A nanobody against the toxin Doc

The target was the toxin Doc from the Terrabacteria group, or possibly one domain of it: MIYYPDLDITLKIYRKVINETGGSYGIRDLGLLEAALARPRATFDGNDLYPTLFAKAAVLAESIAKNHPFIDGNKRMAVVLASIFLERNGYRCSAMQKEWVKFGVELAESKLDLNKIIQWFHLHCQPL

The starting binder was a 112-residue nanobody: EVQLVESGGGLVQAGGSLRLSCVASGIILSTSMIAWYRQPPGNERDWVATIYRSTTYYADSVKGRFTVSRDNAKNTLYLQMNSLEPEDTATYYCWDDRRKIWGQGTLVTVSS

This is the structural model for those sequences.
């Protein structure tokens, strides 16, 4: 069974991210946040649009980084939340801080297609 | 009891081809999310490719050279490896992501 972060857990993570790394706490658009959290489970005609665990992580990160559901910390939350999603689903994620920051920027600038996002998480998250 | 058993590894010259098999028992591969990983000597396991139903993803380092396929009648996953390079030398593993089960691995050695 795949773990999906719900809104309550996501907001707890967000509070920690802002408290530890700075910025203004706040939700800019709750609808966009809820849509981002639902996207990994999206289906068409009864089939998952994002059927692999890493495809699910990738669309979660992409949605937050591009649609900015938070007042601040969207790049950081995109990477952190997708990494936690993978960690709760049997992976160990690690990367140097520079790599996380660079990746967050590339996501926000729409410079990565879905396959590149999937590849990035595979490079930095290993099965336990 | 669920098992994944890899086979087909061996010694091959650079530029050559090899096909690995992963035979599953206790699960139905056609509805499973299965990945190939490889572990070069002295290094961590690297992701190679993933298949789920008709969807496939490949690591950049193997894209265009490796192909994952599945024979549902034999409940067997294949990794066709073409244009092999010495850097492809590794033990190759099947991974069932849902059940968190590894196969025992099959060694591929690519010589120059």
């Amino acid at each position: 069974m795949i773990y999906y972060p719900d809104l309550d857990i996501t907001l707890k993570i967000y509070r920690k991210v802002i408290n530890e790394t700075g910025g203004s706490y706040g939700i800019r658009d709750l609808g966009l946040l809820e849509a981002a959290l639902a996207r990994p489970r999206a289906t068409f005609d009864g089939n998952d649009l994002y059927p692999t665990l890493f495809a699910k992580a990738a669309v979660l990160a992409e949605s937050i980084a591009k649609n900015h559901p938070f007042i601040d910390g969207n790049k950081r939350m995109a990477v952190v939340l997708a990494s936690i999603f993978l960690e709760r689903n049997g992976y160990r994620c690690s990367a140097m801080q520079k790599e996380w920051v660079k990746f967050g920027v590339e996501l926000a600038e729409s410079k990565l297609d879905l396959n590149k996002i999937i590849q990035w998480f595979h490079l930095h998250c290993q099965p336990l | 009891e669920v098992q994944l058993v890899e086979s087909g590894g061996g010694l091959v010259q650079a530029g050559g081809s090899l096909r690995l098999s992963c035979v599953a028992s206790g699960i139905i591969l056609s509805t499973s999310m299965i990945a190939w990983y490889r572990q070069p000597p002295g290094n961590e396991r690297d992701w190679v490719a993933t298949i789920y139903r008709s969807t496939t993803y490949y690591a950049d380092s193997v894209k265009g050279r490796f192909t994952v396929s599945r024979d549902n009648a034999k409940n067997t996953l294949y990794l066709q490896m073409n244009s092999l390079e010495p850097e492809d030398t590794a033990t190759y593993y099947c991974w069932d992501d849902r059940r968190k089960i590894w196969g025992q691995g099959t060694l591929v050695t690519v010589s120059s």

Numbering is sequential along each chain and follows no antibody scheme. The site combined the target's loop at P51 and T52, helical residues including N89 and the stretch from N115 to L123, and strand residues Y91 and P127. The nanobody approached it with all three CDRs and several framework side chains. All structures and outcomes here were computed, not measured, and real binding may differ. Each candidate was compared with the parent sequence, meaning the best design up to that point.

The first mutation was W95V in CDR3, where the tryptophan hydrogen-bonded to target Y91 and rested against target P127. In this variant, predicted binding was far weaker than in the parent sequence. The complex could not be modelled reliably. Valine has neither the indole NH nor the broad ring, so it probably gave up both interactions at once.

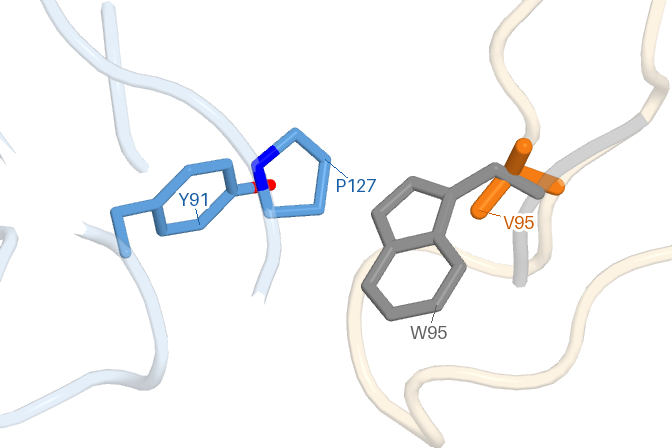
W95V beside target Y91 and P127, with the old side chain gray, the new one orange and target residues blue. Throughout, dashed lines are the polar contacts of just the one model drawn; the text goes by what most predictions agree on, which may be fewer bonds.

Y58W replaced a CDR2 tyrosine that only grazed target Q119. Per the model, it probably raised affinity, and it was carried forward. The tryptophan brushed target N115 and Q119, while framework R45 gained a backbone hydrogen bond to target Q126. Such light contact explains little, though the larger ring may have adjusted how the nanobody sat.

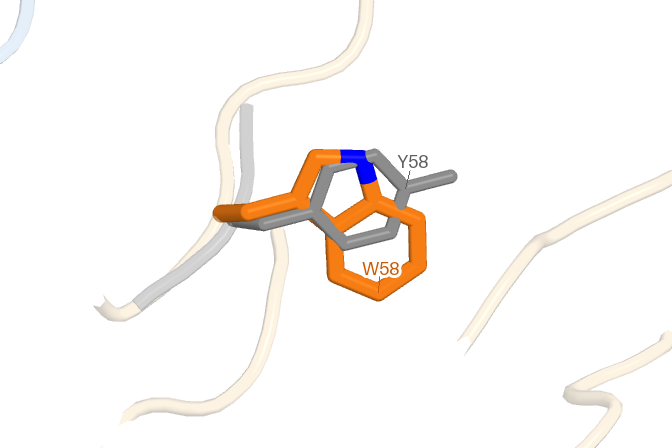
Y58W, with no target residue near enough to draw.

D97N changed a CDR3 aspartate that hydrogen-bonded to target Y91. The affinity forecast was a decline from the parent sequence, and no dependable binding geometry emerged. Asparagine is about the same size but neutral, which suggests that the carboxylate was the better partner for the tyrosine.

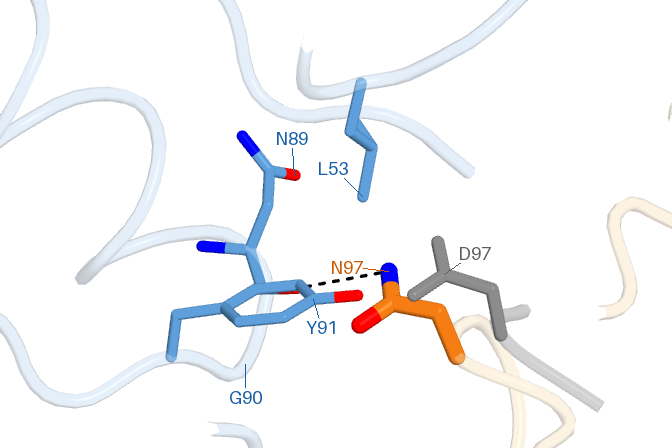
D97N with target L53, N89, G90 and Y91.

T50V altered a CDR2 threonine lying against target T52. The variant was predicted to bind more weakly than the parent sequence, and its placement was uncertain. Valine keeps threonine's shape with a methyl in place of the hydroxyl, so that hydroxyl may have mattered, although it made no evident hydrogen bond to the target.

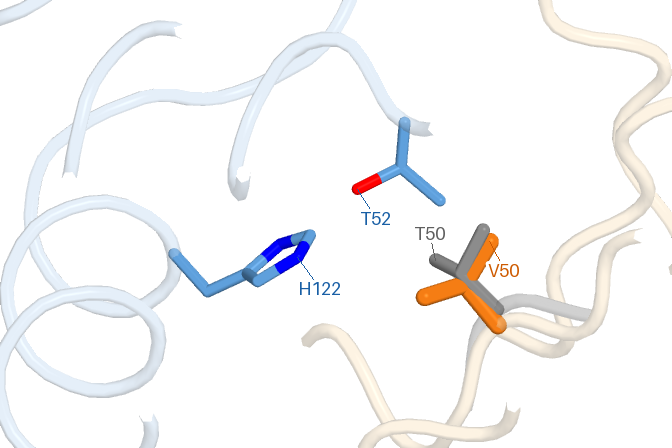
T50V with target T52 and H122.

Y52W enlarged the CDR2 aromatic that leaned on target P51. The model indicated a large loss of affinity and offered no trustworthy pose. Aromatic rings generally stack well on proline, but the indole may have been an awkward fit against this loop.

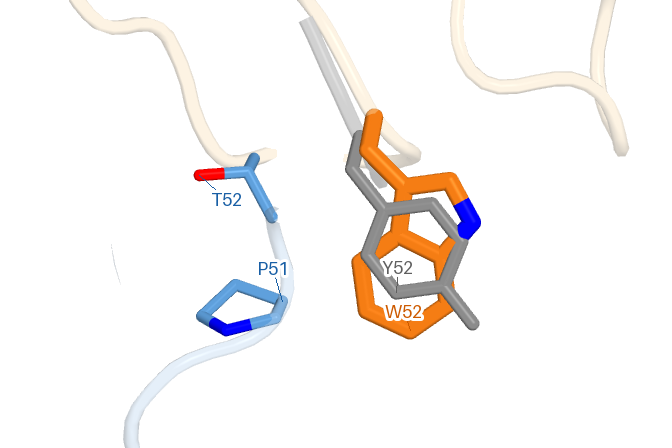
Y52W with target P51 and T52.

W58T put a small residue in place of the tryptophan that skimmed target N115 and Q119. Expected affinity fell below that of the parent sequence. T58 made a backbone hydrogen bond to target Q119, but binder T50 lost touch with target T52. A backbone bond needs no particular side chain, and the ring may have helped position CDR2.

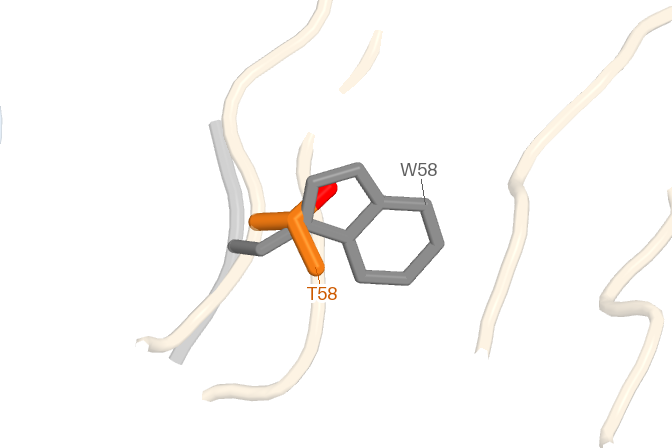
W58T, with no target residue close enough to show.

I34M changed a CDR1 residue that had no steady contact with the target. Predicted binding was far stronger, and this became the parent sequence, with W58 retained. M34 made no steady contact either, but its neighbor M33 gained target F54 and H122. Binder T50 moved from target T52 to H122, and binder Y57 left target T52 and A55. The flexible, unbranched methionine probably acted through the nanobody's own packing, reseating the residues around it.

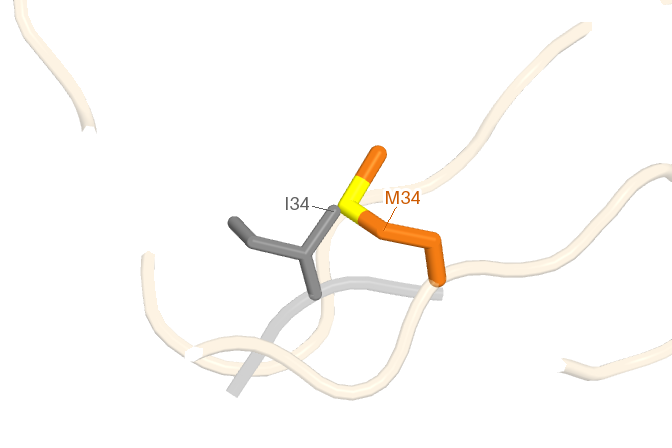
I34M, with no target residue within drawing range.

D97E lengthened the aspartate that both hydrogen-bonded to target Y91 and lay against it. Per the model, affinity probably dropped sharply. The glutamate kept the bond to Y91 and reached target L53, hydrogen-bonding to its backbone, but the pose shifted. Binder T50 and Y57 returned to target T52, binder T55 met target P51, and the contacts of M33 and T50 gained with I34M disappeared. The extra methylene seems to have bought a local bond at the expense of the wider fit.

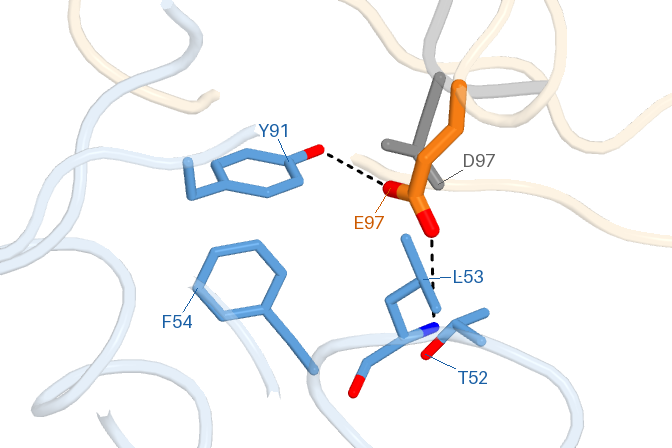
D97E with target T52, L53, F54 and Y91.

T50N placed an amide where the threonine now touched target H122. The computed affinity declined from the parent sequence. Asparagine kept that contact and added a hydrogen bond to the histidine, yet binder M33 lost target F54 and binder R45 lost its bond to target Q126. Again, a new hydrogen bond apparently did not repay losses elsewhere.

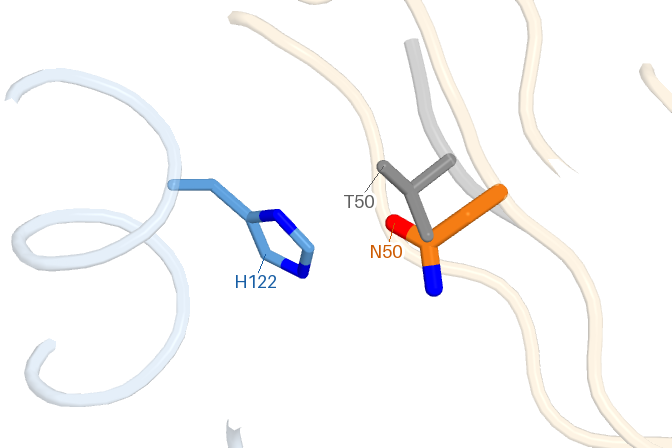
T50N with target H122.

Y52P removed the ring that by now covered both target P51 and T52. In this variant the interaction was predicted to be much weaker, with no reliable docking. Proline offers far less surface and restricts the backbone, and either could have unsettled CDR2.

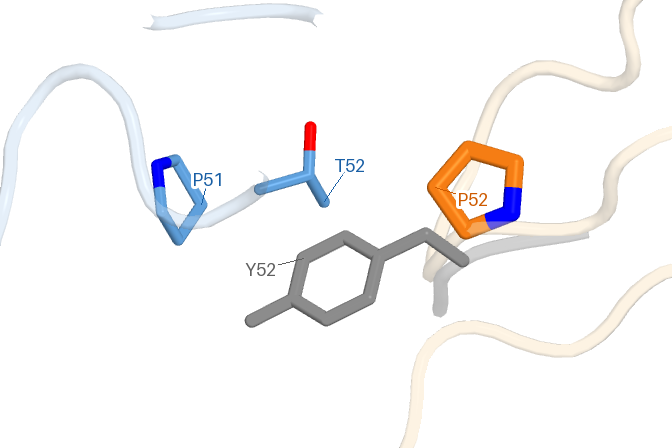
Y52P laid onto the parent's pose, with target P51 and T52.

Y52W was then tried in the M34 background, where the tyrosine touched target P51 and T52. The model suggested lower affinity than the parent sequence. This time the tryptophan was placed against the same two residues, so the contacts do not explain the decline, but the extra bulk found no new partner.

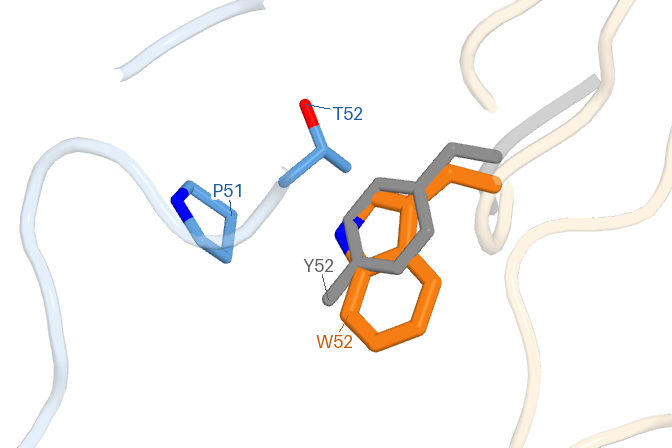
Y52W in the M34 background, with target P51 and T52.

T50L swapped the threonine against target H122 for a larger, wholly nonpolar residue. The affinity forecast fell steeply, and the nanobody could not be positioned with confidence. Leucine may have been too bulky or too greasy for the space beside the histidine.

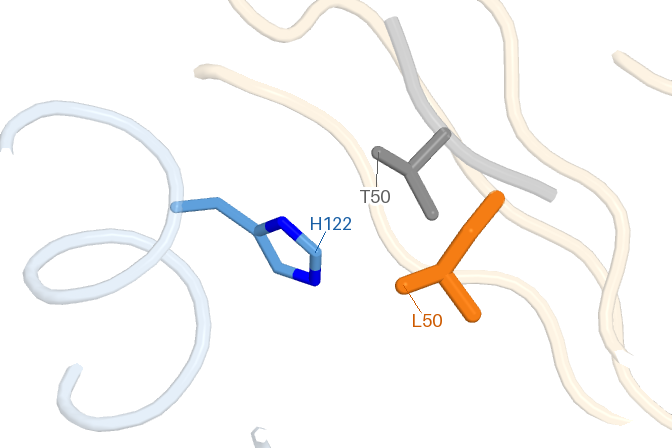
T50L with target H122.

T50I kept threonine's beta branch at the same contact with target H122. Binding was predicted to be far weaker than in the parent sequence, again without a credible complex. As with valine, branching alone did not appear to substitute for threonine.

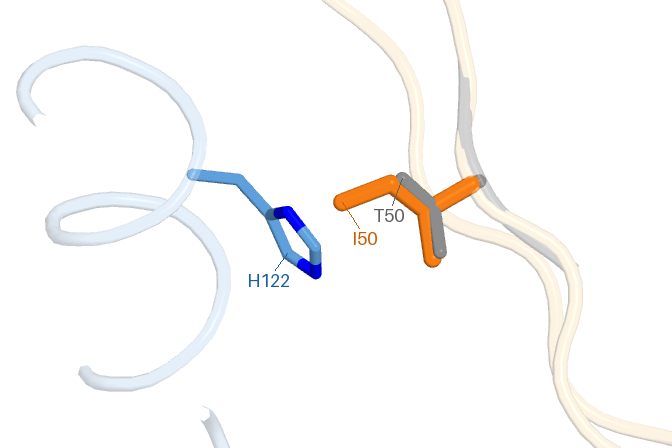
T50I laid onto the parent's pose, with target H122.

Y57R replaced a CDR2 tyrosine that hydrogen-bonded to target N115 and lay along target N115, I118 and H122. Per the model, it probably cost a great deal of affinity, and the pose was unresolved. A flexible, charged side chain is presumably a poor substitute for a flat ring on this partly hydrophobic helix face.

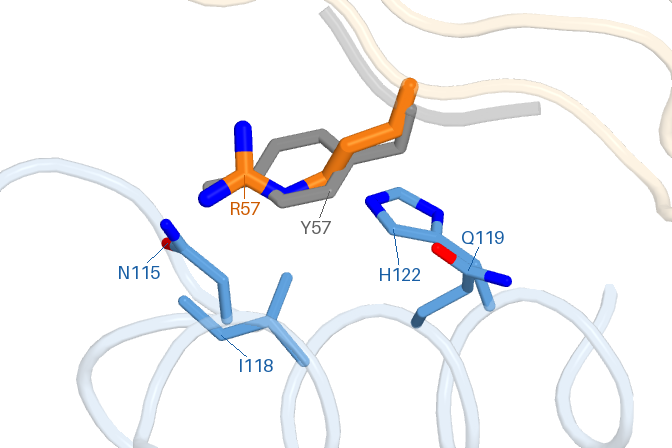
Y57R laid onto the parent's pose, with target N115, I118, Q119 and H122.

T50G removed the side chain that met target H122. Expected affinity was far below that of the parent sequence, and no convincing arrangement was found. Glycine probably left a gap and loosened the backbone. Taken together, the substitutions here suggested a need for both threonine's compact shape and its hydroxyl.

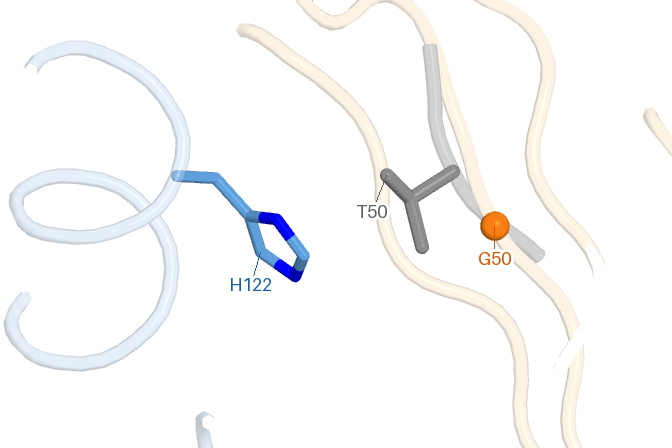
T50G with target H122.

Y57W put a larger aromatic in place of the tyrosine that bonded to target N115 and touched I118 and H122 on the same helix. The variant was predicted to bind more strongly and became the parent sequence. Tryptophan kept the hydrogen bond and the packing with N115 and I118, though it no longer touched H122. The indole probably covered that patch better while still supplying a hydrogen-bond donor.

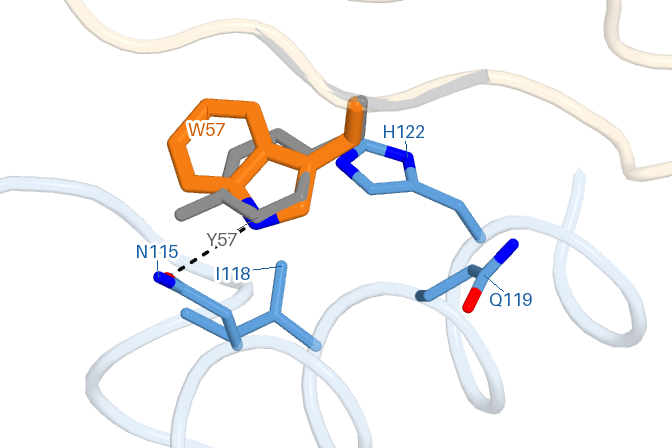
Y57W with target N115, I118, Q119 and H122.

Y52F removed only the hydroxyl from the ring over target P51 and T52. Per the model, it probably left affinity about unchanged, and the tyrosine was kept. Phenylalanine made the same contacts, implying that the six-membered ring did the work.

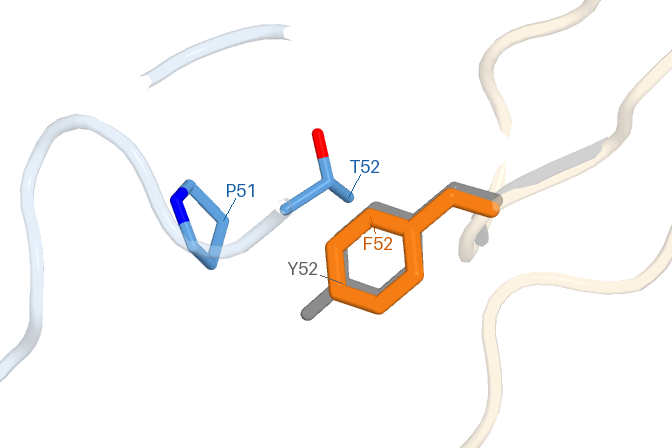
Y52F with target P51 and T52.

D97M exchanged the aspartate that bonded to and rested against target Y91 for a longer, nonpolar residue. The forecast was a large decline in affinity, with no secure pose. Alongside asparagine and glutamate, this suggested that both the charge and the short reach mattered.

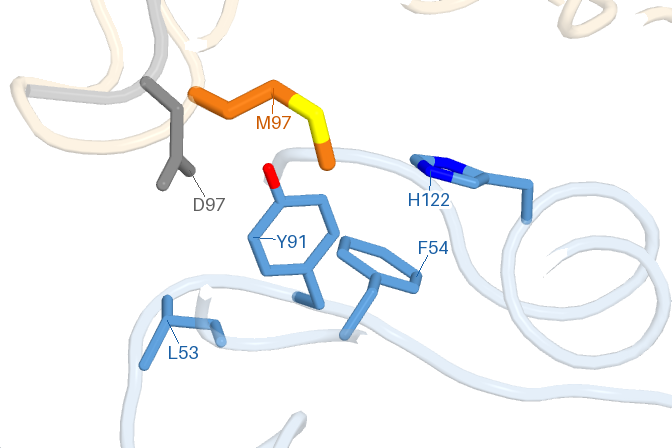
D97M laid onto the parent's pose, with target L53, F54, Y91 and H122.

The best design carried I34M/Y57W/Y58W. It had a confidently modelled interface and was predicted to bind far better than the starting nanobody.

Its sequence was: EVQLVESGGGLVQAGGSLRLSCVASGIILSTSMMAWYRQPPGNERDWVATIYRSTTWWADSVKGRFTVSRDNAKNTLYLQMNSLEPEDTATYYCWDDRRKIWGQGTLVTVSS

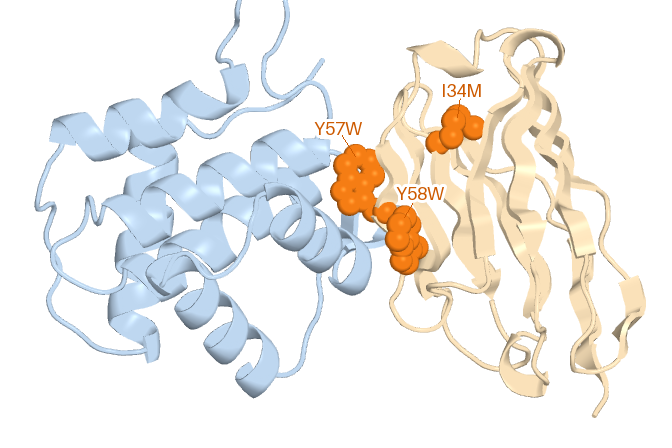
The final complex, with the target pale blue, the binder pale orange and the side chains that differ from the start as orange spheres.

For this target, the predictions favored an interface built largely from aromatics. At target Y91 they favored binder W95 and the short acidic D97 as hydrogen-bond partners, with W95 also covering target P127. Over target P51 and T52, binder position 52 did best with tyrosine or phenylalanine. Against target N115 and I118, binder position 57 did best with tryptophan, and beside target H122, binder position 50 did best with threonine. Binder M34 and W58 seemed to help indirectly, M34 by bringing M33 against target F54 and H122.

Other modelled contacts were never tested by mutation. Binder Y37 and W102 flanked target P127, binder W47 lay along target Q119, H122 and L123, and binder R45, D60 and K100 hydrogen-bonded to target Q126, Q119 and N89, respectively. Binder K63 sat near the like-charged target K116, a possible liability.

In the binder, the predictions argued against valine at 95, small threonine at 58, proline or tryptophan at 52, arginine at 57, and every replacement tried at 50 and 97. They also gave no reward for an added hydrogen bond when it came with the loss of surrounding packing.